User: How can a binder satisfy both the hydrogen-bonding edge of a strand and a greasy helical surface bordered by positive charges? That is the problem posed by this target, an ArsR family transcriptional regulator from Nitrososphaerota.

Target: MSANHGQLVFTRFNHTEIAILTLLVKKSLHVRALRRELADNGAVSKHLKHLEELDLIKREKIKGRIINILTPKGRQVAKTFKILVV

Starting minibinder: MTERQRKIVERYVRKMKELLPDADESVEDLFEALVAAGVEELDADDFVPMVDEDGNAFVIVRIGGQLYRVEEQ

In silico complex, binder last:
Amino acid sequence: MSANHGQLVFTRFNHTEIAILTLLVKKSLHVRALRRELADNGAVSKHLKHLEELDLIKREKIKGRIINILTPKGRQVAKTFKILVV
Amino acid sequence: MTERQRKIVERYVRKMKELLPDADESVEDLFEALVAAGVEELDADDFVPMVDEDGNAFVIVRIGGQLYRVEEQ
């Protein structure tokens, strides 16, 4: 019986994604704030989509703005990255 | 990450999954799993085993300055 379908998934994070996650540990942020902190106008939205697909962030509409918020898994990962990058 | 490094990480993640949910209660079992999987030969800058809210094992590993998350689907 071949009941084991577990495939290992290896996800590589680039520096922008690491930076996004570590910034969000401190405070949930709108995409404009993230772009300002990272000085990266072109790639932040793509990275946010990838992080959302990984279930590391969620996006909530609060008072007409879309705010990026760490999920519990995302917070755990982001705190780990914060320690490893320092 | 080389294929050899990949296989070492795979062995550890699968062994850690076998040891759950009791892994937090026996640090020596987790250490033995690291040795058995060959993690000492991994040449990783950082190797951080973790368990998510659903109880699924995963690892954060840094190799050659690159960060990876490794998990079983």

Model: The binder pairs its third strand with the target's backbone from Q7 to F13. Its first helix covers target L8 and F10, and its sheet meets target V77, T80, F81 and L84. All structures and outcomes here are computed predictions, not measurements. Each mutant is built on the best design so far, the reference, and compared with it.

User: Binder R62 lies against target L84 and hydrogen-bonds to its backbone. What does R62Y do?

Model: It comes out far behind in the prediction. The mutant cannot be placed reliably on the target, so there are no contacts to explain why. R62 stays.

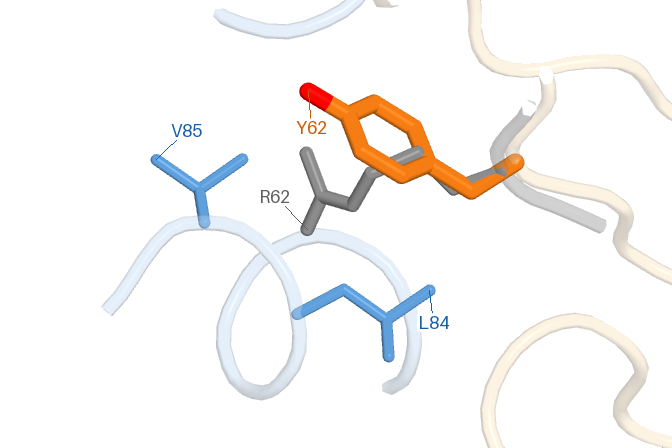
R62Y overlaid on the earlier pose near target L84 and V85, with the old side chain gray, the new one orange and target residues blue. In every panel, a dashed line is a polar contact in that particular model; the discussion ignores those that don't recur across predictions.

User: What about Y68W, R69L and E72P in the third strand? Y68 touches target R12, R69 pairs with target T11 and touches F13, and E72 meets target G6 and L8.

Model: This mutant is predicted to bind far better and becomes the reference. W68 spans target F10, T11 and R12, L69 keeps the arginine's contacts, and P72 only grazes the target. Target K73 trades its salt bridge from binder D52 to E71. Removing a positive charge near K73 plausibly helps, but no swap is isolated.

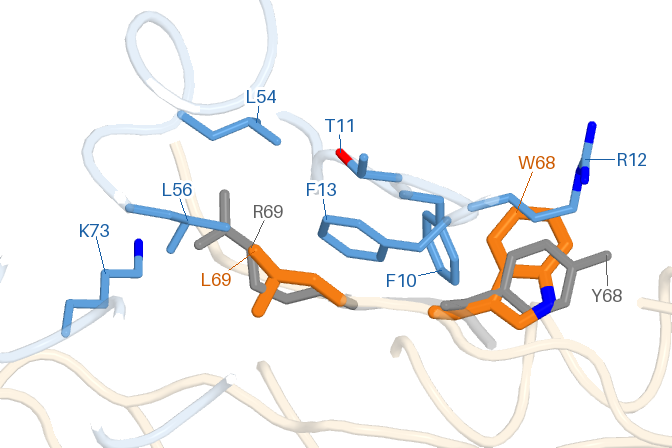
R69L and Y68W with target F10 to F13, L54 and K73.

User: Binder I60 sits against target V77, T80 and F81. How does I60W fare?

Model: It is predicted to be strongly deleterious, and no dependable complex emerges. Tryptophan is probably too bulky for the space between sheet and helix.

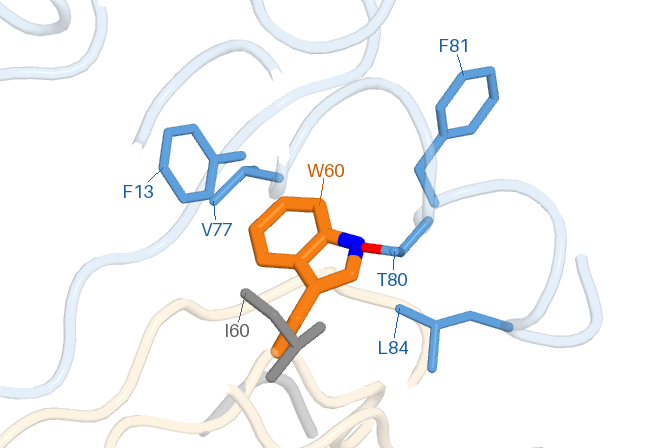
I60W with target F13, V77, T80, F81 and L84.

User: And R14Y, where the binder's first helix has no lasting target contact?

Model: The swap is predicted to be neutral, so R14 stays. Tyrosine reaches target H5 and L8 and hydrogen-bonds to the G6 backbone, but contacts so near a chain end may be worth little.

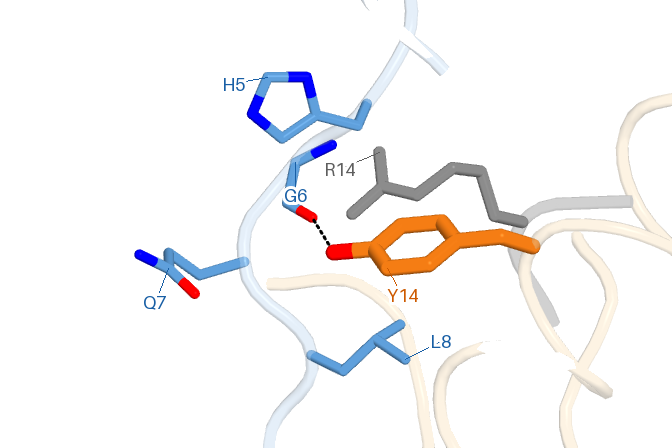
R14Y with target H5, G6, Q7 and L8.

User: Binder L67 pairs with the backbone of target F13 and touches I18, F81 and L84. What happens with L67E?

Model: Predicted binding is far worse. Glutamate keeps the pairing and still meets target I18 and F81, so the likely cost is burying a charge among hydrophobic side chains. Binder M1, R6 and V9 also lose target F10.

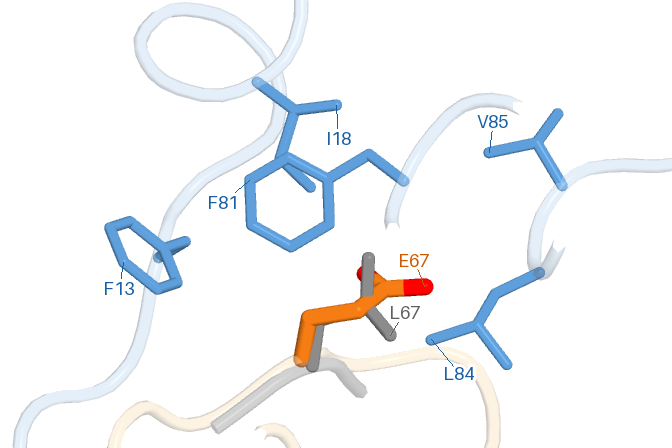
L67E with target F13, I18, F81, L84 and V85.

User: Suppose E53M, L67D and W68E come together. E53 touches target P72, L67 occupies that hydrophobic patch, and W68 covers target F10 to R12.

Model: The mutant falls far behind in the prediction, with no trustworthy placement. Aspartate at 67 may repeat the glutamate's problem, although the other swaps could contribute.

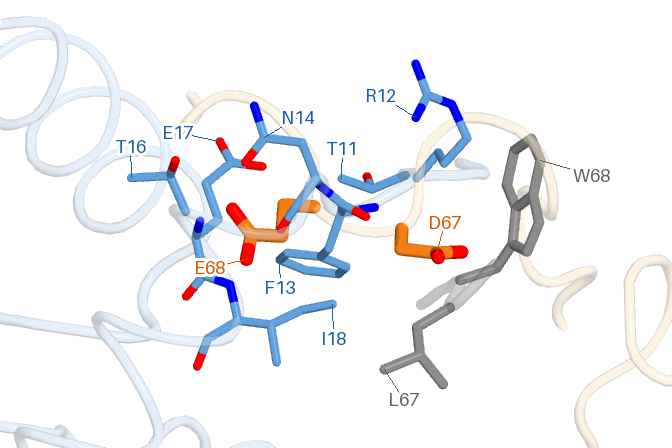
L67D and W68E overlaid on the earlier pose, with target T11, R12, F13 and I18.

User: What about W68S alone, replacing the ring that lies across target F10, T11 and R12?

Model: It comes out about level in the prediction, and W68 stays. Serine only brushes the target strand, which suggests the large ring is dispensable.

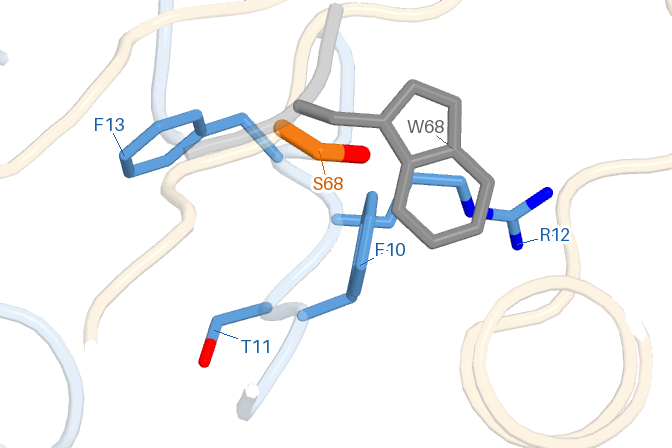
W68S with target F10, T11, R12 and F13.

User: Binder D46, in the first strand, touches target L84. What does D46W give?

Model: The mutant is predicted to bind worse. Tryptophan still touches only L84, while binder F58 loses target Q76. The extra bulk apparently finds nothing useful to fill.

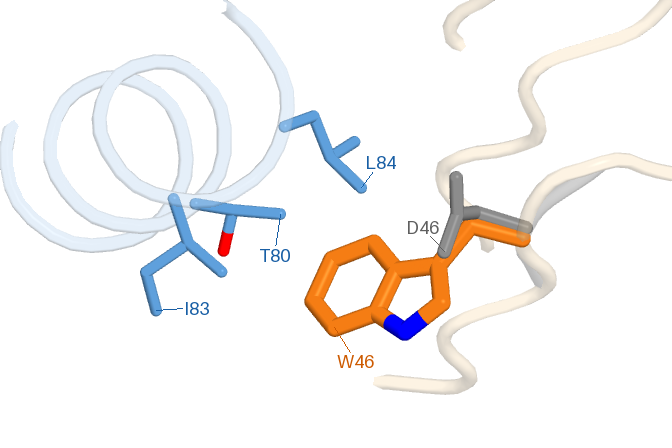
D46W with target T80, I83 and L84.

User: How about K17A, E53L and V70T? K17 grazes target N4, E53 touches target P72, and V70 rests on target L8 and F10.

Model: Together they are predicted to be deleterious. A17 has no stable contact, L53 keeps P72, and T70 keeps F10 but loses L8. Binder F58 and R62 lose contacts too. A hydroxyl may suit the greasy strand face poorly, though its share is uncertain.

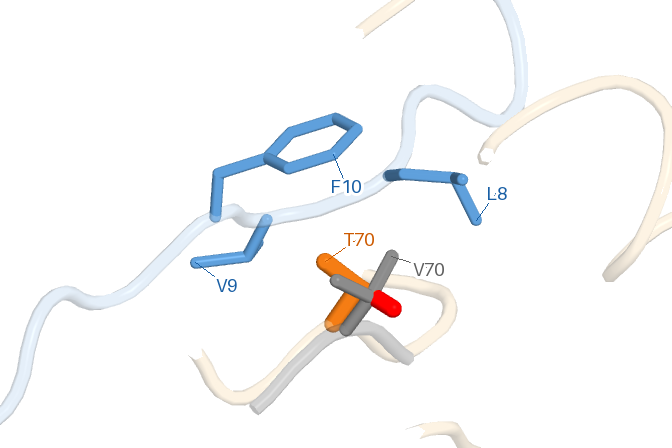
V70T with target L8, V9 and F10.

User: What does L67W do, where leucine touches target I18, F81 and L84?

Model: It comes out ahead in the prediction and is carried forward. Tryptophan retains those contacts and the backbone pairing, and adds packing against target F13 and V85. It probably fills the hydrophobic patch more completely. Binder R62 loses its hydrogen bond to target L84, so that bond seems inessential.

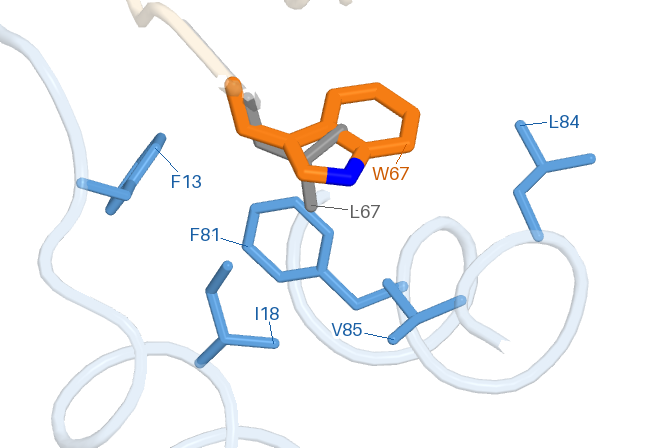
L67W with target F13, I18, F81, L84 and V85.

User: Binder V39, in the second helix, has no persistent target contact. What about V39K?

Model: The swap is predicted to be beneficial and joins the reference. Lysine makes no regular contact either, so the interface does not explain the gain.

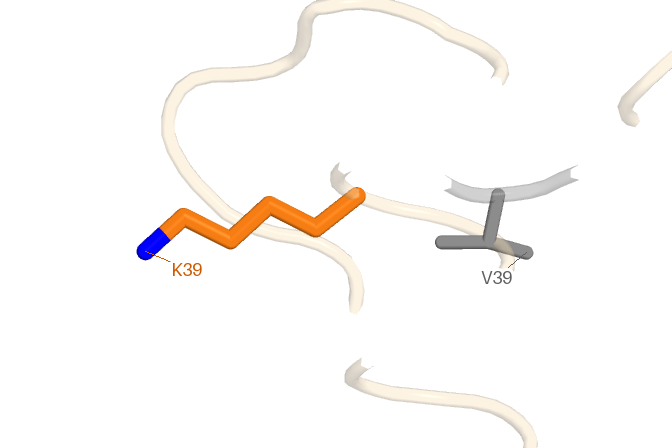
V39K with the old binder overlaid on the new pose and no target residue close enough to draw.

User: And M16A, at a first-helix position that also lacks a steady target partner?

Model: Predicted binding is much worse. Alanine stays off the target, but binder M1 and R6 lose target F10, while binder L30 and F31 meet target L8. Methionine may support the helix packing that presents this face.

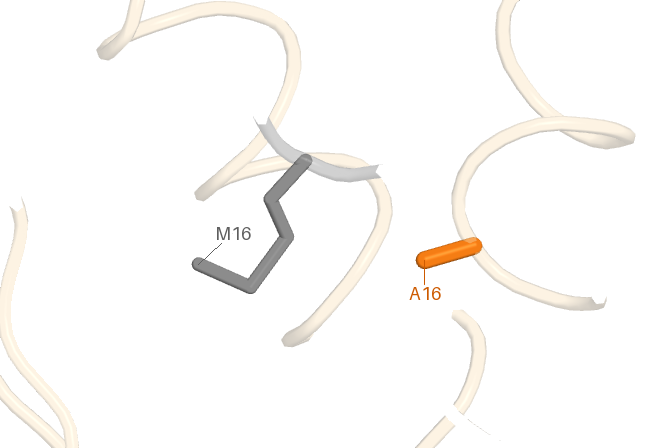
M16A with the old binder overlaid on the new pose and no target residue within drawing range.

User: Binder V13 touches target L8. How does V13Y compare?

Model: The prediction is essentially unchanged, and valine stays. Tyrosine also meets L8, suggesting there is room for a ring but little reward.

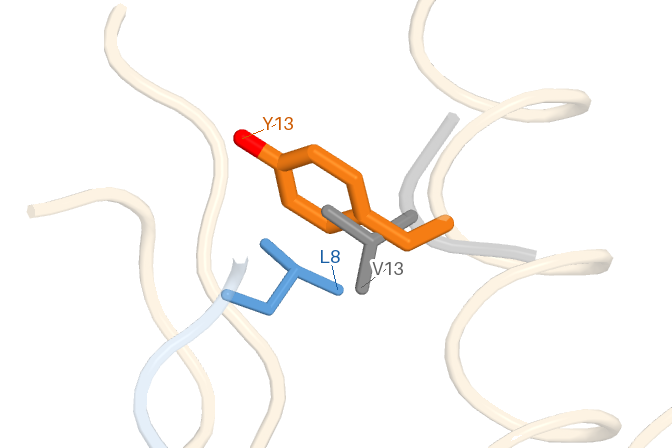
V13Y with target L8.

User: What of R14K, D46L and W68Y? In the reference, R14 skims target H5, D46 touches target L84, and W68 covers target F10 to R12.

Model: The combination is predicted to be neutral and is not kept. K14 has no lasting contact, L46 shifts to target I83 and V85, and Y68 keeps only R12. This fits a tolerant position 68, though opposing effects could cancel.

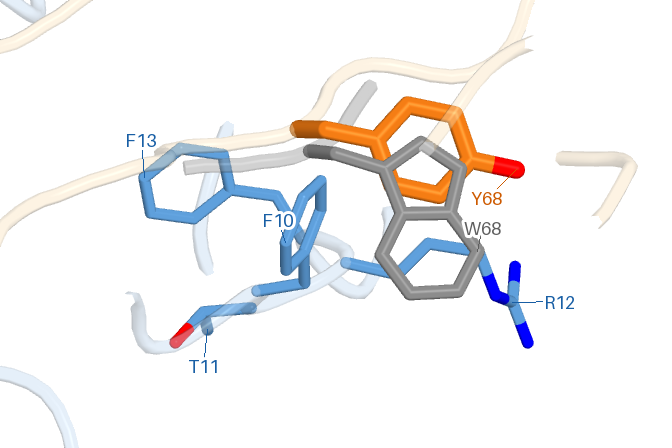
W68Y with target F10, T11, R12 and F13.

User: Consider E10R, M50Q and E53K. E10 lies against target L8 and F10, M50 against target Q76, V77 and T80, and E53 against target P72.

Model: This mutant comes out far behind in the prediction. R10 and K53 lose their hold on the target, and Q50 exchanges methionine's packing for a hydrogen bond to Q76. Lost packing on both strand and helix is a plausible cause, with no single swap identifiable.

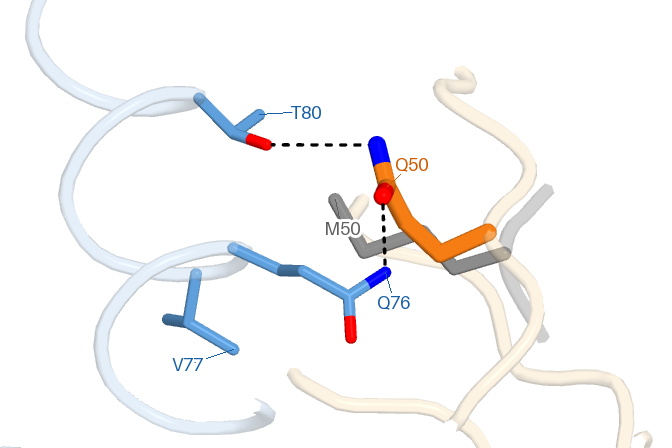
M50Q with target Q76, V77 and T80.

User: What about V51I, Q66N and L69A? V51 makes a backbone hydrogen bond to target Q76, Q66 touches target R12, and L69 pairs with target T11 while touching F13 and L54.

Model: They are predicted to be strongly deleterious. I51 hardly reaches Q76, N66 hydrogen-bonds to R12, and A69 keeps T11 and F13 but loses L54. Alanine may leave a cavity, although the lost bond at 51 could also matter.

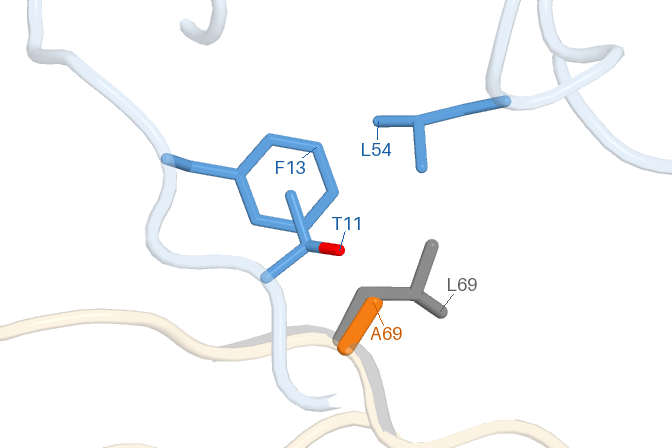
L69A with target T11, F13 and L54.

User: Binder V48 rests on target T80. What does V48N do?

Model: It comes out roughly even in the prediction, leaving the reference as it is. Asparagine still meets T80, whose partly polar side chain may accept either neighbour.

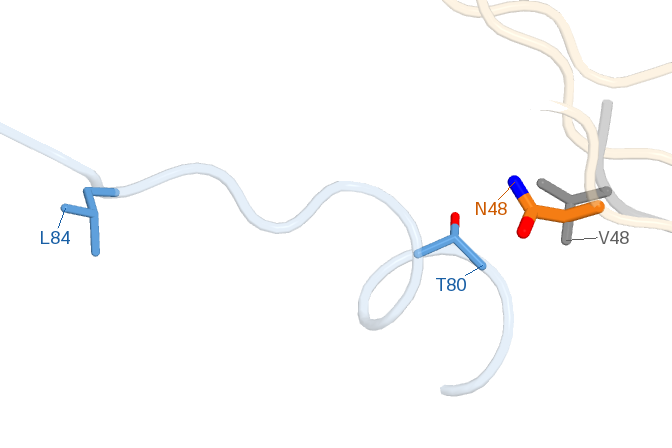
V48N with target T80 and L84.

User: And E10F, I60S and E71I? E10 touches target L8 and F10, and I60 touches target V77, T80 and F81. E71 pairs with target V9 and forms a salt bridge with K73.

Model: The mutant is predicted to bind far worse, and its position on the target is unresolved. Serine would give up hydrophobic packing and isoleucine cannot form the salt bridge, but any of the swaps might be responsible.

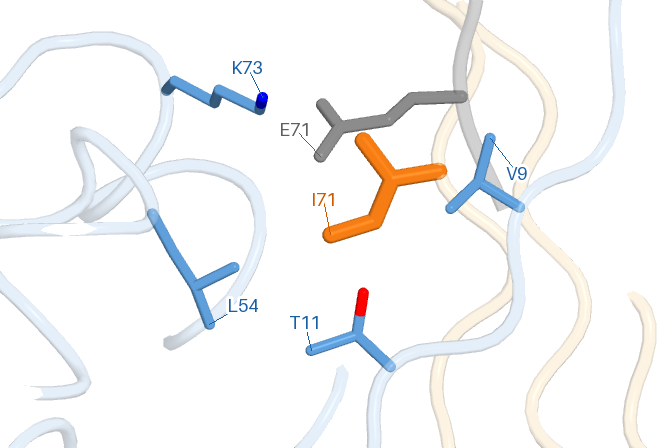
E71I with target V9, T11, L54 and K73.

User: Which design is best overall?

Model: The one carrying V39K, L67W, Y68W, R69L and E72P. It comes out far ahead of the start in the prediction, with a confidently modelled interface.

Final design: MTERQRKIVERYVRKMKELLPDADESVEDLFEALVAAGKEELDADDFVPMVDEDGNAFVIVRIGGQWWLVEPQ

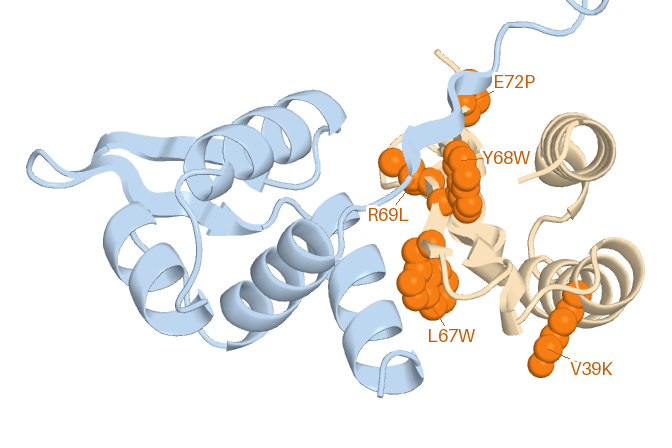
The final complex, with the target pale blue, the binder pale orange and side chains that differ from the start as orange spheres.

User: What does this target want from a binder?

Model: The predictions favor a strand paired with target Q7, V9, T11 and F13, with hydrophobic side chains on both faces. The clearest preference is at binder position 67, where tryptophan improves on leucine against target I18 and F81. Binder I60 appears to need a moderately sized hydrophobic side chain.

Evidence from combined swaps, which is less certain, favors binder L69 against target F13 and L54, binder V70 against target L8 and F10, and binder M50 on the target helix. It also supports an acidic E71 beside target K73. Binder positions 13, 14, 48 and 68 look more tolerant.

The predictions argue against a negative charge at 67, tryptophan at 46 or 60, and tyrosine at 62. Away from the interface, they favor lysine at 39 and keeping M16.